# An antibody interface on phosphoribosylglycinamide formyltransferase 1

A glutamate, projecting from a helix one turn away from an arginine, marked the site studied on phosphoribosylglycinamide formyltransferase 1, an enzyme of purine biosynthesis. The binder was an antibody Fv, numbered here sequentially along each chain. All structures and outcomes were predicted by modelling, and none was tested by experiment.

Target sequence: MRILSPEFIKKFKNRILNIHPSILPAFPGLDAQRQAIESGASHSGCTVHFVDEGVDTGPILVQETVKIKNDDTEETLSKRILAKEHKAYPEAVRLIAEKKISVVGRKVKILS

Starting design: VH: EVQLVQSGAEVKKPGASVKVSCKASGYTSTSYLMYWVRQAPGQGLEWIGEIYSHSGKTNFNEKFKSRATLTVDTSTSTAYLELSSLRSEDTAVYYCARFGRNAYWGQGTLVTVSS VL: DIQMTQSPSSLSASVGDRVTITCKASQNIFVFLAWFQQKPGKAPKGLIRSADILQSGVPSRFSGSGSGTDFTLTISSLQPEDFATYYCQQWLAVPKTFGQGTKVEIK

This is the structural model for those sequences.
């Protein structure tokens, strides 16, 4: 993971996207799939969000849920989440491109 | 069968520190999430914080963040909560709990803070 | 912080009754909810994880349902050993807060 300077993030506020392999705010940072498995969660997923100064704390645009199977490993869970990332990321880009989002504080509103 | 066995009751004066141990026995997995929870007399459950055994990553209730330390010694299968700057309001039963597909709770450790 | 509100705070019921306890989250927690039972003088015991998954060794008369913000624990036929206080807990966000508890008393 690259560490972006606070000055860079302020300059590009609400312009940098990240996709994280969990249902944020659950399982932030490194090893999200390990965290999900260790916690005994039945679900995780992926989250597309704007980058801010925190780790995985910026406004959320799109989330997709994924079931966790009893026999999942980090690898099998990662593959299942990746399939949902392929849906979530284009949806977030589409919303931005169509100017259908408004950021109010730390929340994203989807415009019609 | 997994059991979590906690250290015995403690009586402390205000301003002191306490360190509660939680030893796992009856083996299943070395990678787990451990919670620490307390319950003041006659009150509900209050989440203190958590530690992931594999990374040592911790998260805290902000109420305790400046005073609480969580550690795990994997060689002895023992987790620790240390709470400093004790006050009478910290009088409670302190529990460890290991979450995963099943939840296992320690028996609790009574910490009494009195002058 | 995500607040967890249980209803009722207490109830009395007879053996054989169907008992329903609700838990409401102040925001969407998906299915990141657990239910615990605590008997007087004892540590809590896990009942339900992830809203509706019964923990090992828990009698089948216990069930959980719900997602999002509204969750329910049901005891289909109350037994004398079910006298206890029941807590919900969300684990989506730090701090991982508990509801205030529901005391179930047997008539």
């Amino acid at each position: 993971m690259r560490i972006l300077s606070p000055e860079f993030i302020k300059k590009f506020k609400n312009r940098i996207l990240n996709i994280h392999p969990s249902i944020l705010p659950a399982f932030p940072g490194l090893d999200a799939q390990r965290q999900a498995i260790e916690s005994g969660a039945s679900h995780s997923g992926c989250t597309v969000h704007f980058v801010d100064e925190g780790v995985d704390t910026g406004p959320i645009l799109v989330q997709e849920t994924v079931k966790i199977k009893n026999d999942d490993t980090e690898e099998t869970l990662s593959k299942r989440i990746l399939a949902k990332e392929h849906k979530a990321y284009p949806e977030a880009v589409r919303l931005i491109a169509e100017k259908k989002i408004s950021v109010v504080g730390r929340k994203v509103k989807i415009l019609s | 069968e997994v059991q979590l066995v906690q250290s015995g009751a403690e009586v402390k004066k205000p301003g002191a520190s306490v360190k509660v141990s939680c030893k796992a026995s009856g083996y299943t997995s070395t990678s787990y999430l451990m919670y620490w929870v307390r319950q003041a007399p006659g009150q509900g459950l209050e989440w203190i914080g958590e530690i992931y055994s594999h990374s040592g990553k911790t998260n805290f209730n902000e109420k305790f963040k400046s005073r609480a330390t969580l550690t795990v010694d994997t060689s002895t299968s023992t987790a620790y909560l240390e709470l400093s700057s004790l006050r009478s309001e910290d009088t409670a039963v302190y529990y460890c709990a290991r979450f995963g597909r099943n939840a296992y709770w320690g028996q609790g450790t009574l910490v009494t803070v009195s002058s | 912080d995500i607040q967890m509100t249980q209803s009722p705070s207490s109830l009395s019921a007879s053996v054989g009754d169907r008992v329903t306890i609700t838990c409401k989250a102040s925001q969407n927690i998906f299915v990141f909810l657990a239910w615990f039972q605590q008997k007087p003088g004892k540590a809590p015991k896990g009942l339900i994880r992830s809203a509706d998954i019964l923990q090992s060794g828990v009698p089948s008369r216990f069930s959980g349902s719900g997602s999002g913000t509204d969750f329910t624990l049901t005891i289909s036929s109350l037994q004398p050993e079910d006298f206890a206080t029941y807590y919900c807990q969300q684990w989506l966000a730090v701090p991982k807060t508990f509801g205030q508890g529901t005391k179930v008393e047997i008539k």

Binder residues are marked heavy or light, and all others belong to the target. Initially, heavy S31, L33, Y52 and H54 faced the helix bearing that glutamate, E38, along with R34, Q35 and S39. Light F30, F32 and L92 covered a largely hydrophobic loop running from I23 to F27. Each trial mutated the best design so far, termed the template.

## The light chain and the base of heavy CDR3

Trial 1 introduced light V31H, replacing a CDR1 valine that rested against target H43. The predicted effect was neutral for binding, and the template was kept. Histidine met the same residue, apparently adding little.

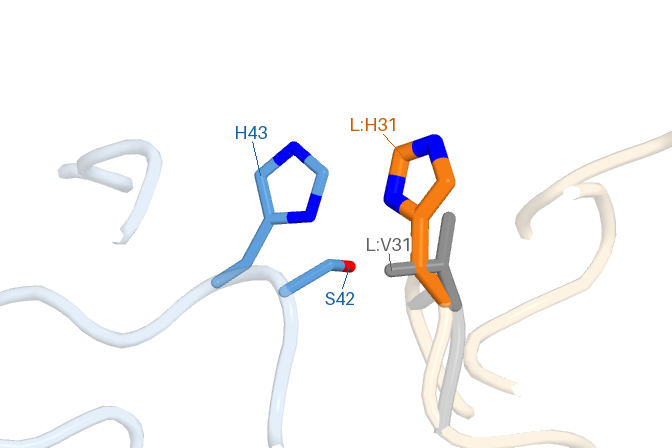
Light V31H is shown beside S42 and H43, with the old side chain gray, the new one orange and target residues blue. Each close-up shows one of several predicted models, with close polar atoms joined by dashes; the discussion ignores those that don't recur across predictions.

Trial 2 made light W91Y in CDR3, where tryptophan only grazed A41. The computed strength of binding grew, and this variant became the template. Tyrosine had no stable target contact, so the benefit was probably indirect. Heavy R101 gained a hydrogen bond to N70, while light R49 lost its bond to the G40 backbone.

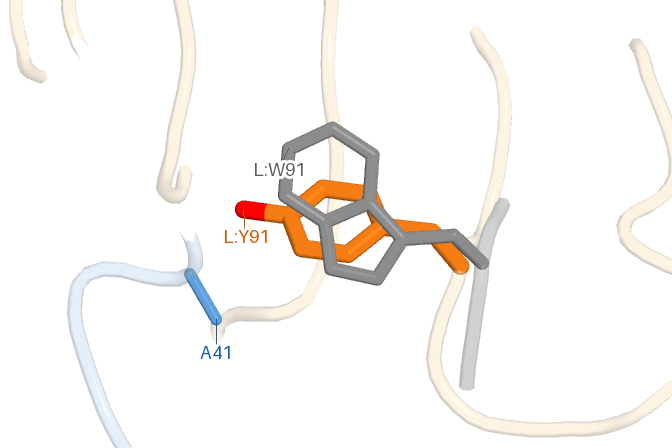
Light W91Y is shown near target A41.

Trial 3 combined heavy F99E with light L92F. The heavy CDR3 phenylalanine had brushed S39 and G40, while the leucine lay against P25 and shared a backbone hydrogen bond with A26. The prediction read as a probable loss in affinity. Glutamate contacted S39, and the new ring spread across I23, L24, P25 and A26. Partial burial of a charge or crowding of the loop may have outweighed the wider contact.

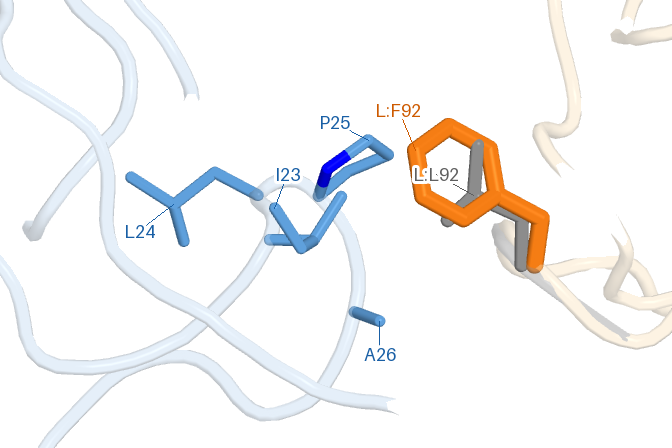
Light L92F is shown with target I23, L24, P25 and A26.

Trial 4, heavy F99S/A103R, replaced the same phenylalanine and an alanine with no lasting target contact. The variant was expected to bind about as well as the template and was not retained. Serine and neighbouring heavy G100 both hydrogen-bonded to the S39 backbone, while arginine found no partner. Losses elsewhere, including the backbone bond from heavy L33 to E38, may have offset this.

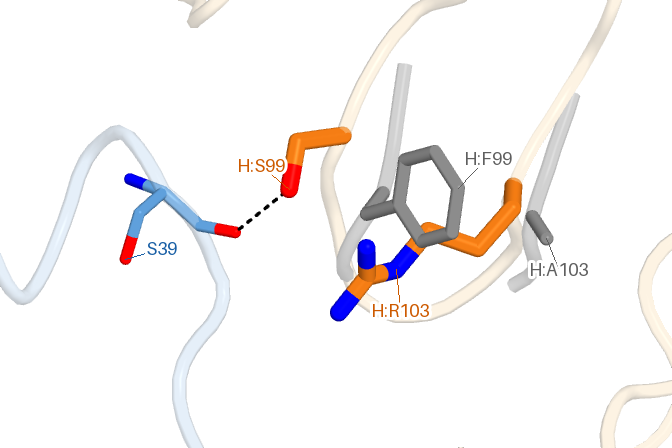
Heavy F99S/A103R is shown with target S39.

## The helix facing heavy CDR1 and CDR2

Trial 5 made heavy L33F/F99S, replacing the leucine that touched S39 and bonded to the E38 backbone, and again the phenylalanine near S39 and G40. As modelled, the pair appeared to impair binding. Heavy F33 reached Q35 and S39 without the backbone bond, and serine only skimmed E38 and S39. Hydrogen bonds formed elsewhere, so the contacts did not clearly explain the decline.

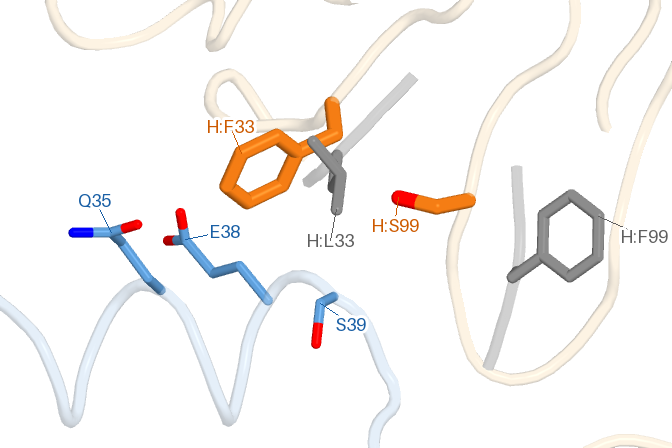
Heavy L33F/F99S is shown with target Q35, E38 and S39.

Trial 6 introduced heavy Y52L/H54Y in CDR2, where tyrosine had lain against Q35 and E38, and histidine against R34. The predicted effect was strongly unfavorable for binding. The antibody could not be placed reliably on the target, leaving no new contacts to interpret. Losing the ring at heavy 52 may have contributed, although neither mutation was isolated.

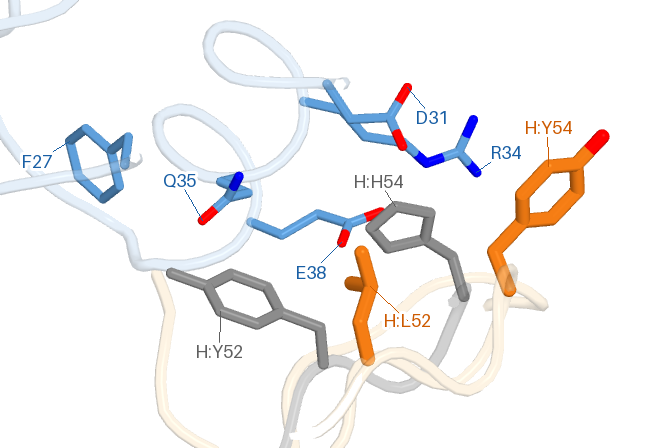
Heavy Y52L/H54Y is shown with target F27, D31, R34, Q35 and E38.

Trial 7 paired heavy L33F with light Y91S. The leucine had engaged E38 and S39, whereas the tyrosine had no persistent contact. Predicted binding strengthened, and both mutations entered the template. Phenylalanine covered Q35 and S39, heavy Y52 gained a hydrogen bond to E38, and light F32 reached I23 and A26, though heavy K57 and R101 lost hydrogen bonds. Given trial 5, heavy F33 seemed to depend on its surroundings, and the small serine may have let the loops settle around it.

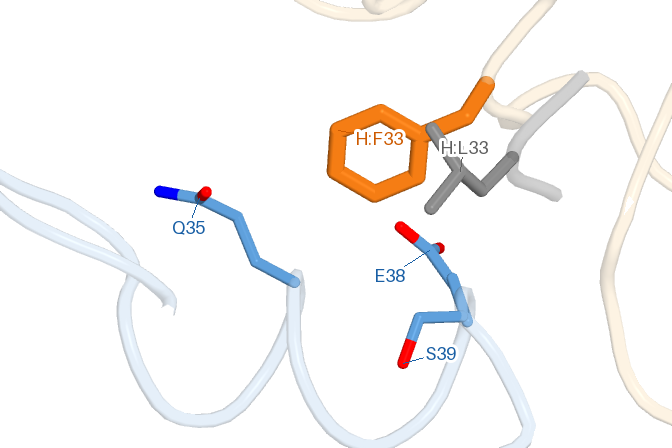
Heavy L33F is shown with target Q35, E38 and S39.

Trial 8 combined heavy H54Y with light S50G. The histidine had touched and hydrogen-bonded to R34, and the CDR2 serine had rested on S42, bonding to its backbone. The modelling suggested a probable gain in affinity, and this variant became the template. Tyrosine lay against R34, which gained a hydrogen bond from heavy S31, while glycine scarcely reached S42. A broad ring suits the flat end of arginine, but either mutation could have supplied the benefit.

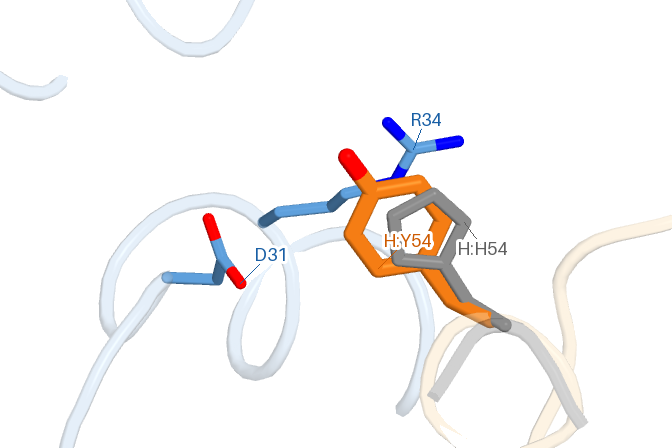
Heavy H54Y is shown with target D31 and R34.

Trial 9, heavy Y52I/Y54W, replaced the tyrosine on Q35 and E38 and the one on R34. The variant was predicted to bind about as well as the template, which stayed in place. Isoleucine kept only Q35, but tryptophan spanned R34, Q35 and E38 and hydrogen-bonded to D31. The larger ring plausibly made up for what its neighbour surrendered.

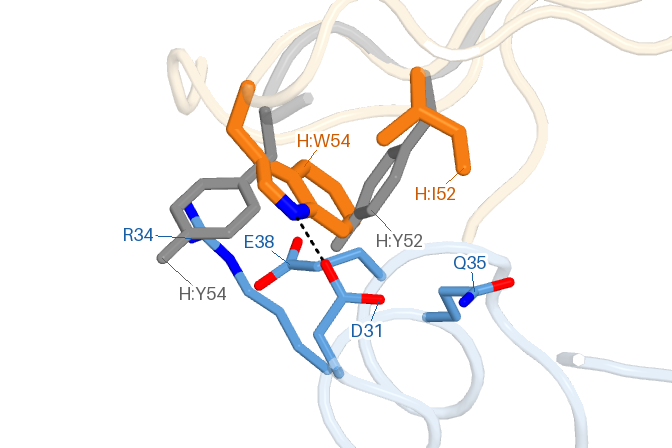
Heavy Y52I/Y54W is shown with target D31, R34, Q35 and E38.

Trial 10 made heavy F33P/Y54H, exchanging the ring on Q35 and S39 and the ring on R34. In the model, this appeared to impair binding severely. Proline hardly met the helix, and although histidine hydrogen-bonded to R34, the bonds from heavy S31 to R34 and heavy Y52 to E38 disappeared. Since earlier templates had carried this histidine, distortion of CDR1 by proline was the likelier main cause.

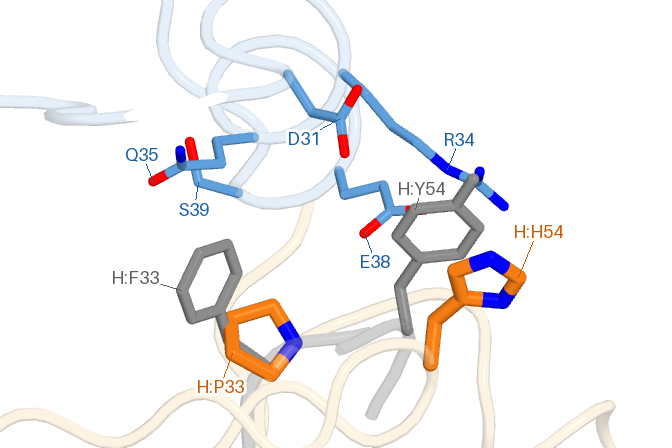
Heavy F33P/Y54H is shown with target D31, R34, Q35, E38 and S39.

## The target loops beside the helix

Trial 11 joined heavy S31H to light R49N. The serine had hydrogen-bonded to R34, and the framework arginine to the G40 backbone. The computed effect was unfavorable for binding. Histidine bonded to E38 instead, asparagine seemed too short to engage G40, and light F32 slipped from A26 and F27. Any of these shifts could have contributed.

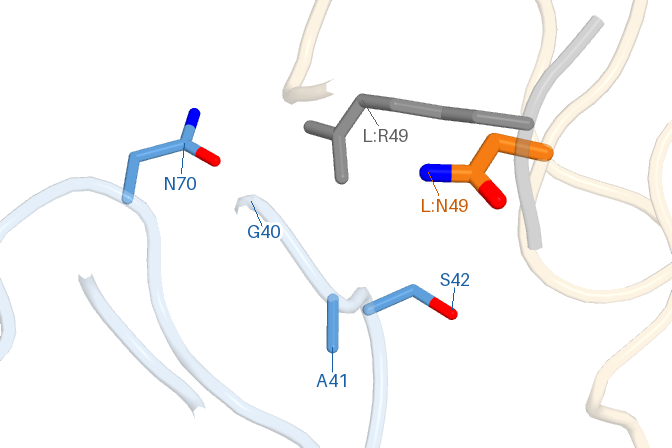
Light R49N is shown with target G40, A41, S42 and N70.

Trial 12 introduced heavy G100L/R101K in CDR3. Glycine had skirted S39 and G40, while arginine leaned on N70 and bonded to its backbone. The predicted strength of binding persisted, and the template was unchanged. Lysine reproduced the N70 contacts, as another long, positive side chain might, and leucine made only glancing contact.

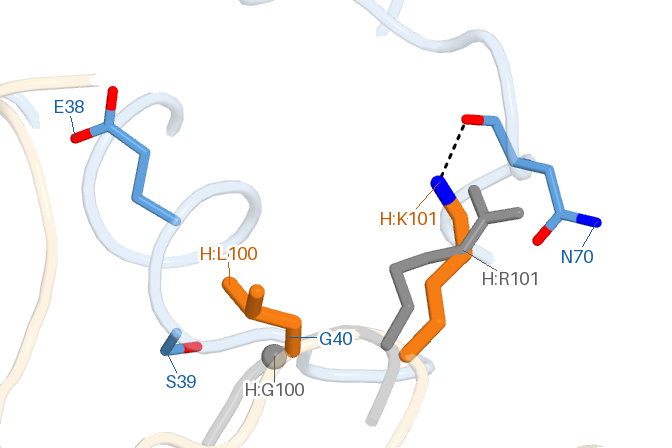
Heavy G100L/R101K is shown with target E38, S39, G40 and N70.

Trial 13 combined heavy F99W with light F32G. The heavy-chain ring had only brushed E38, S39 and G40, whereas the light-chain ring sat against I23, A26 and F27. The prediction pointed to a probable loss in affinity. Tryptophan remained marginal and glycine held no contact, so uncovering the hydrophobic loop was the most plausible cost.

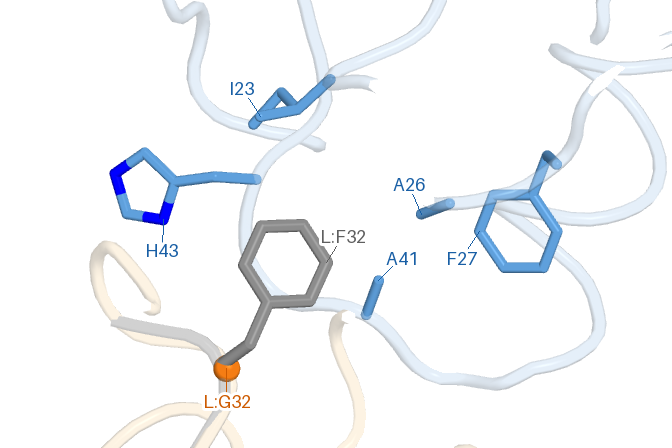
Light F32G is shown with target I23, A26, F27, A41 and H43.

## The polar side chains of the helix

Trial 14 made heavy Y52T alone, replacing the tyrosine that lay along Q35 and E38 and hydrogen-bonded to the latter. The variant was expected to bind less avidly than the template. Threonine made no stable contact, probably because it was too short to bring its hydroxyl to the helix.

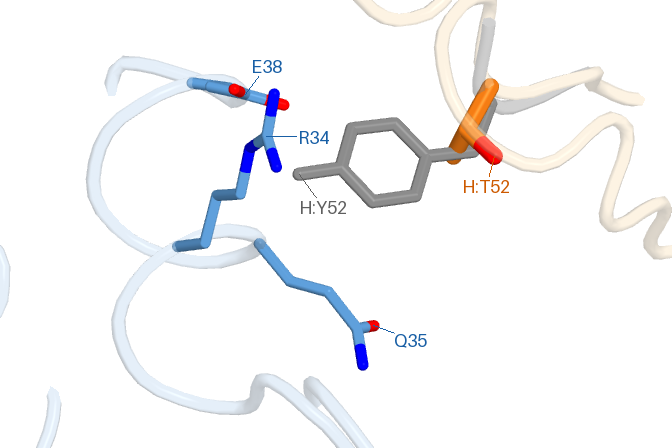
Heavy Y52T is shown with target R34, Q35 and E38.

Trial 15, heavy S31K/Y35A, replaced the serine bonded to R34 and a tyrosine that just reached S39. The modelled pair appeared to weaken binding. Lysine touched E38 but brought its positive charge close to R34, alanine had no contact, and heavy Y52 lost its bond to E38. Charge repulsion or lost support from the tyrosine could have been responsible.

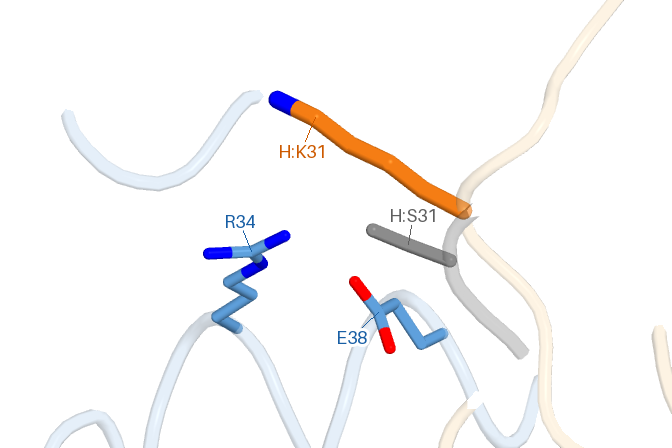
Heavy S31K is shown with target R34 and E38.

Trial 16 made heavy S31L/Y35F at the same positions, beside R34 and S39 respectively. The predicted effect was unfavorable for binding. Leucine rested on E38 with no bond to R34, and phenylalanine did not engage the target. As no charge was added, the missing serine hydrogen bond offered an explanation shared with trials 11 and 15, though never tested alone.

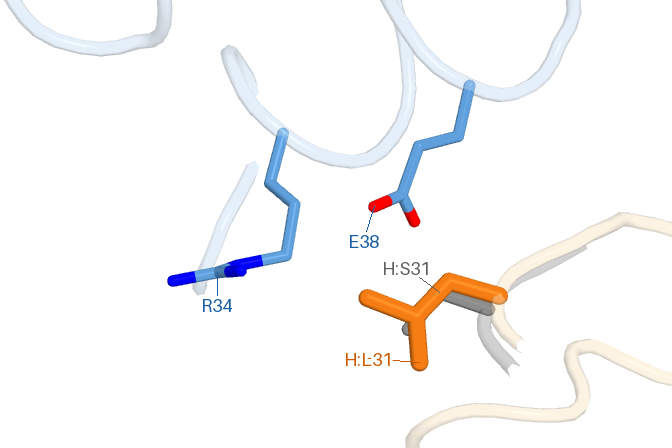
Heavy S31L is shown with target R34 and E38.

Trial 17 paired heavy F33R with light V31P, where phenylalanine had covered Q35 and S39 and valine had met H43. The computed strength of binding shrank. Arginine bonded to the E38 and S39 backbones, and proline still touched H43. However, heavy 33 left Q35, heavy Y52 lost its E38 bond and light F32 left A26, which may have outweighed the new bonds.

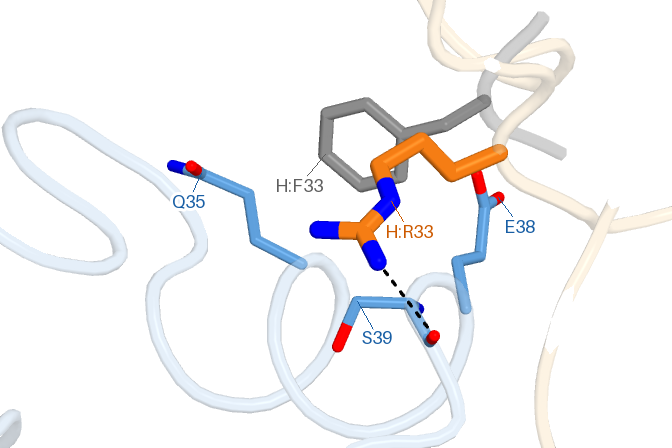
Heavy F33R is shown with target Q35, E38 and S39.

## The interface as a whole

The best design was the template from trial 8, carrying heavy L33F/H54Y and light S50G/W91S. It was predicted to bind far better than the starting design, with a confidently modelled interface.

Final design: VH: EVQLVQSGAEVKKPGASVKVSCKASGYTSTSYFMYWVRQAPGQGLEWIGEIYSYSGKTNFNEKFKSRATLTVDTSTSTAYLELSSLRSEDTAVYYCARFGRNAYWGQGTLVTVSS VL: DIQMTQSPSSLSASVGDRVTITCKASQNIFVFLAWFQQKPGKAPKGLIRGADILQSGVPSRFSGSGSGTDFTLTISSLQPEDFATYYCQQSLAVPKTFGQGTKVEIK

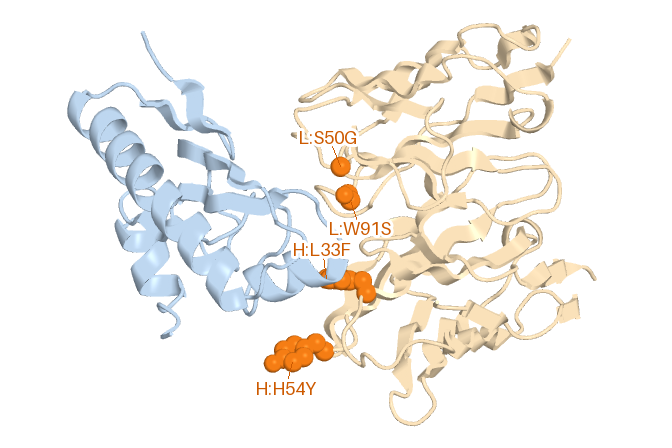
The final complex is shown with the target pale blue, the binder pale orange and side chains that differ from the start as orange spheres.

On the helix, the predictions favored aromatic side chains: heavy F33 on Q35 and S39, heavy Y52 on Q35 and E38, and heavy Y54 on R34, with small, polar heavy S31 hydrogen-bonding to R34. On the hydrophobic loop, they favored nonpolar cover from light F32 and L92, alongside the unvaried light F30. Long, basic side chains at light 49 and heavy 101 reached the backbones of G40 and N70, while light 50 and 91 could be small.

The predictions argued against shortening heavy Y52 without compensation nearby. Less certainly, because the evidence came from paired mutations, they disfavored larger residues at heavy 31, proline or arginine at heavy 33, a shorter side chain at light 49 and removal of the light F32 ring.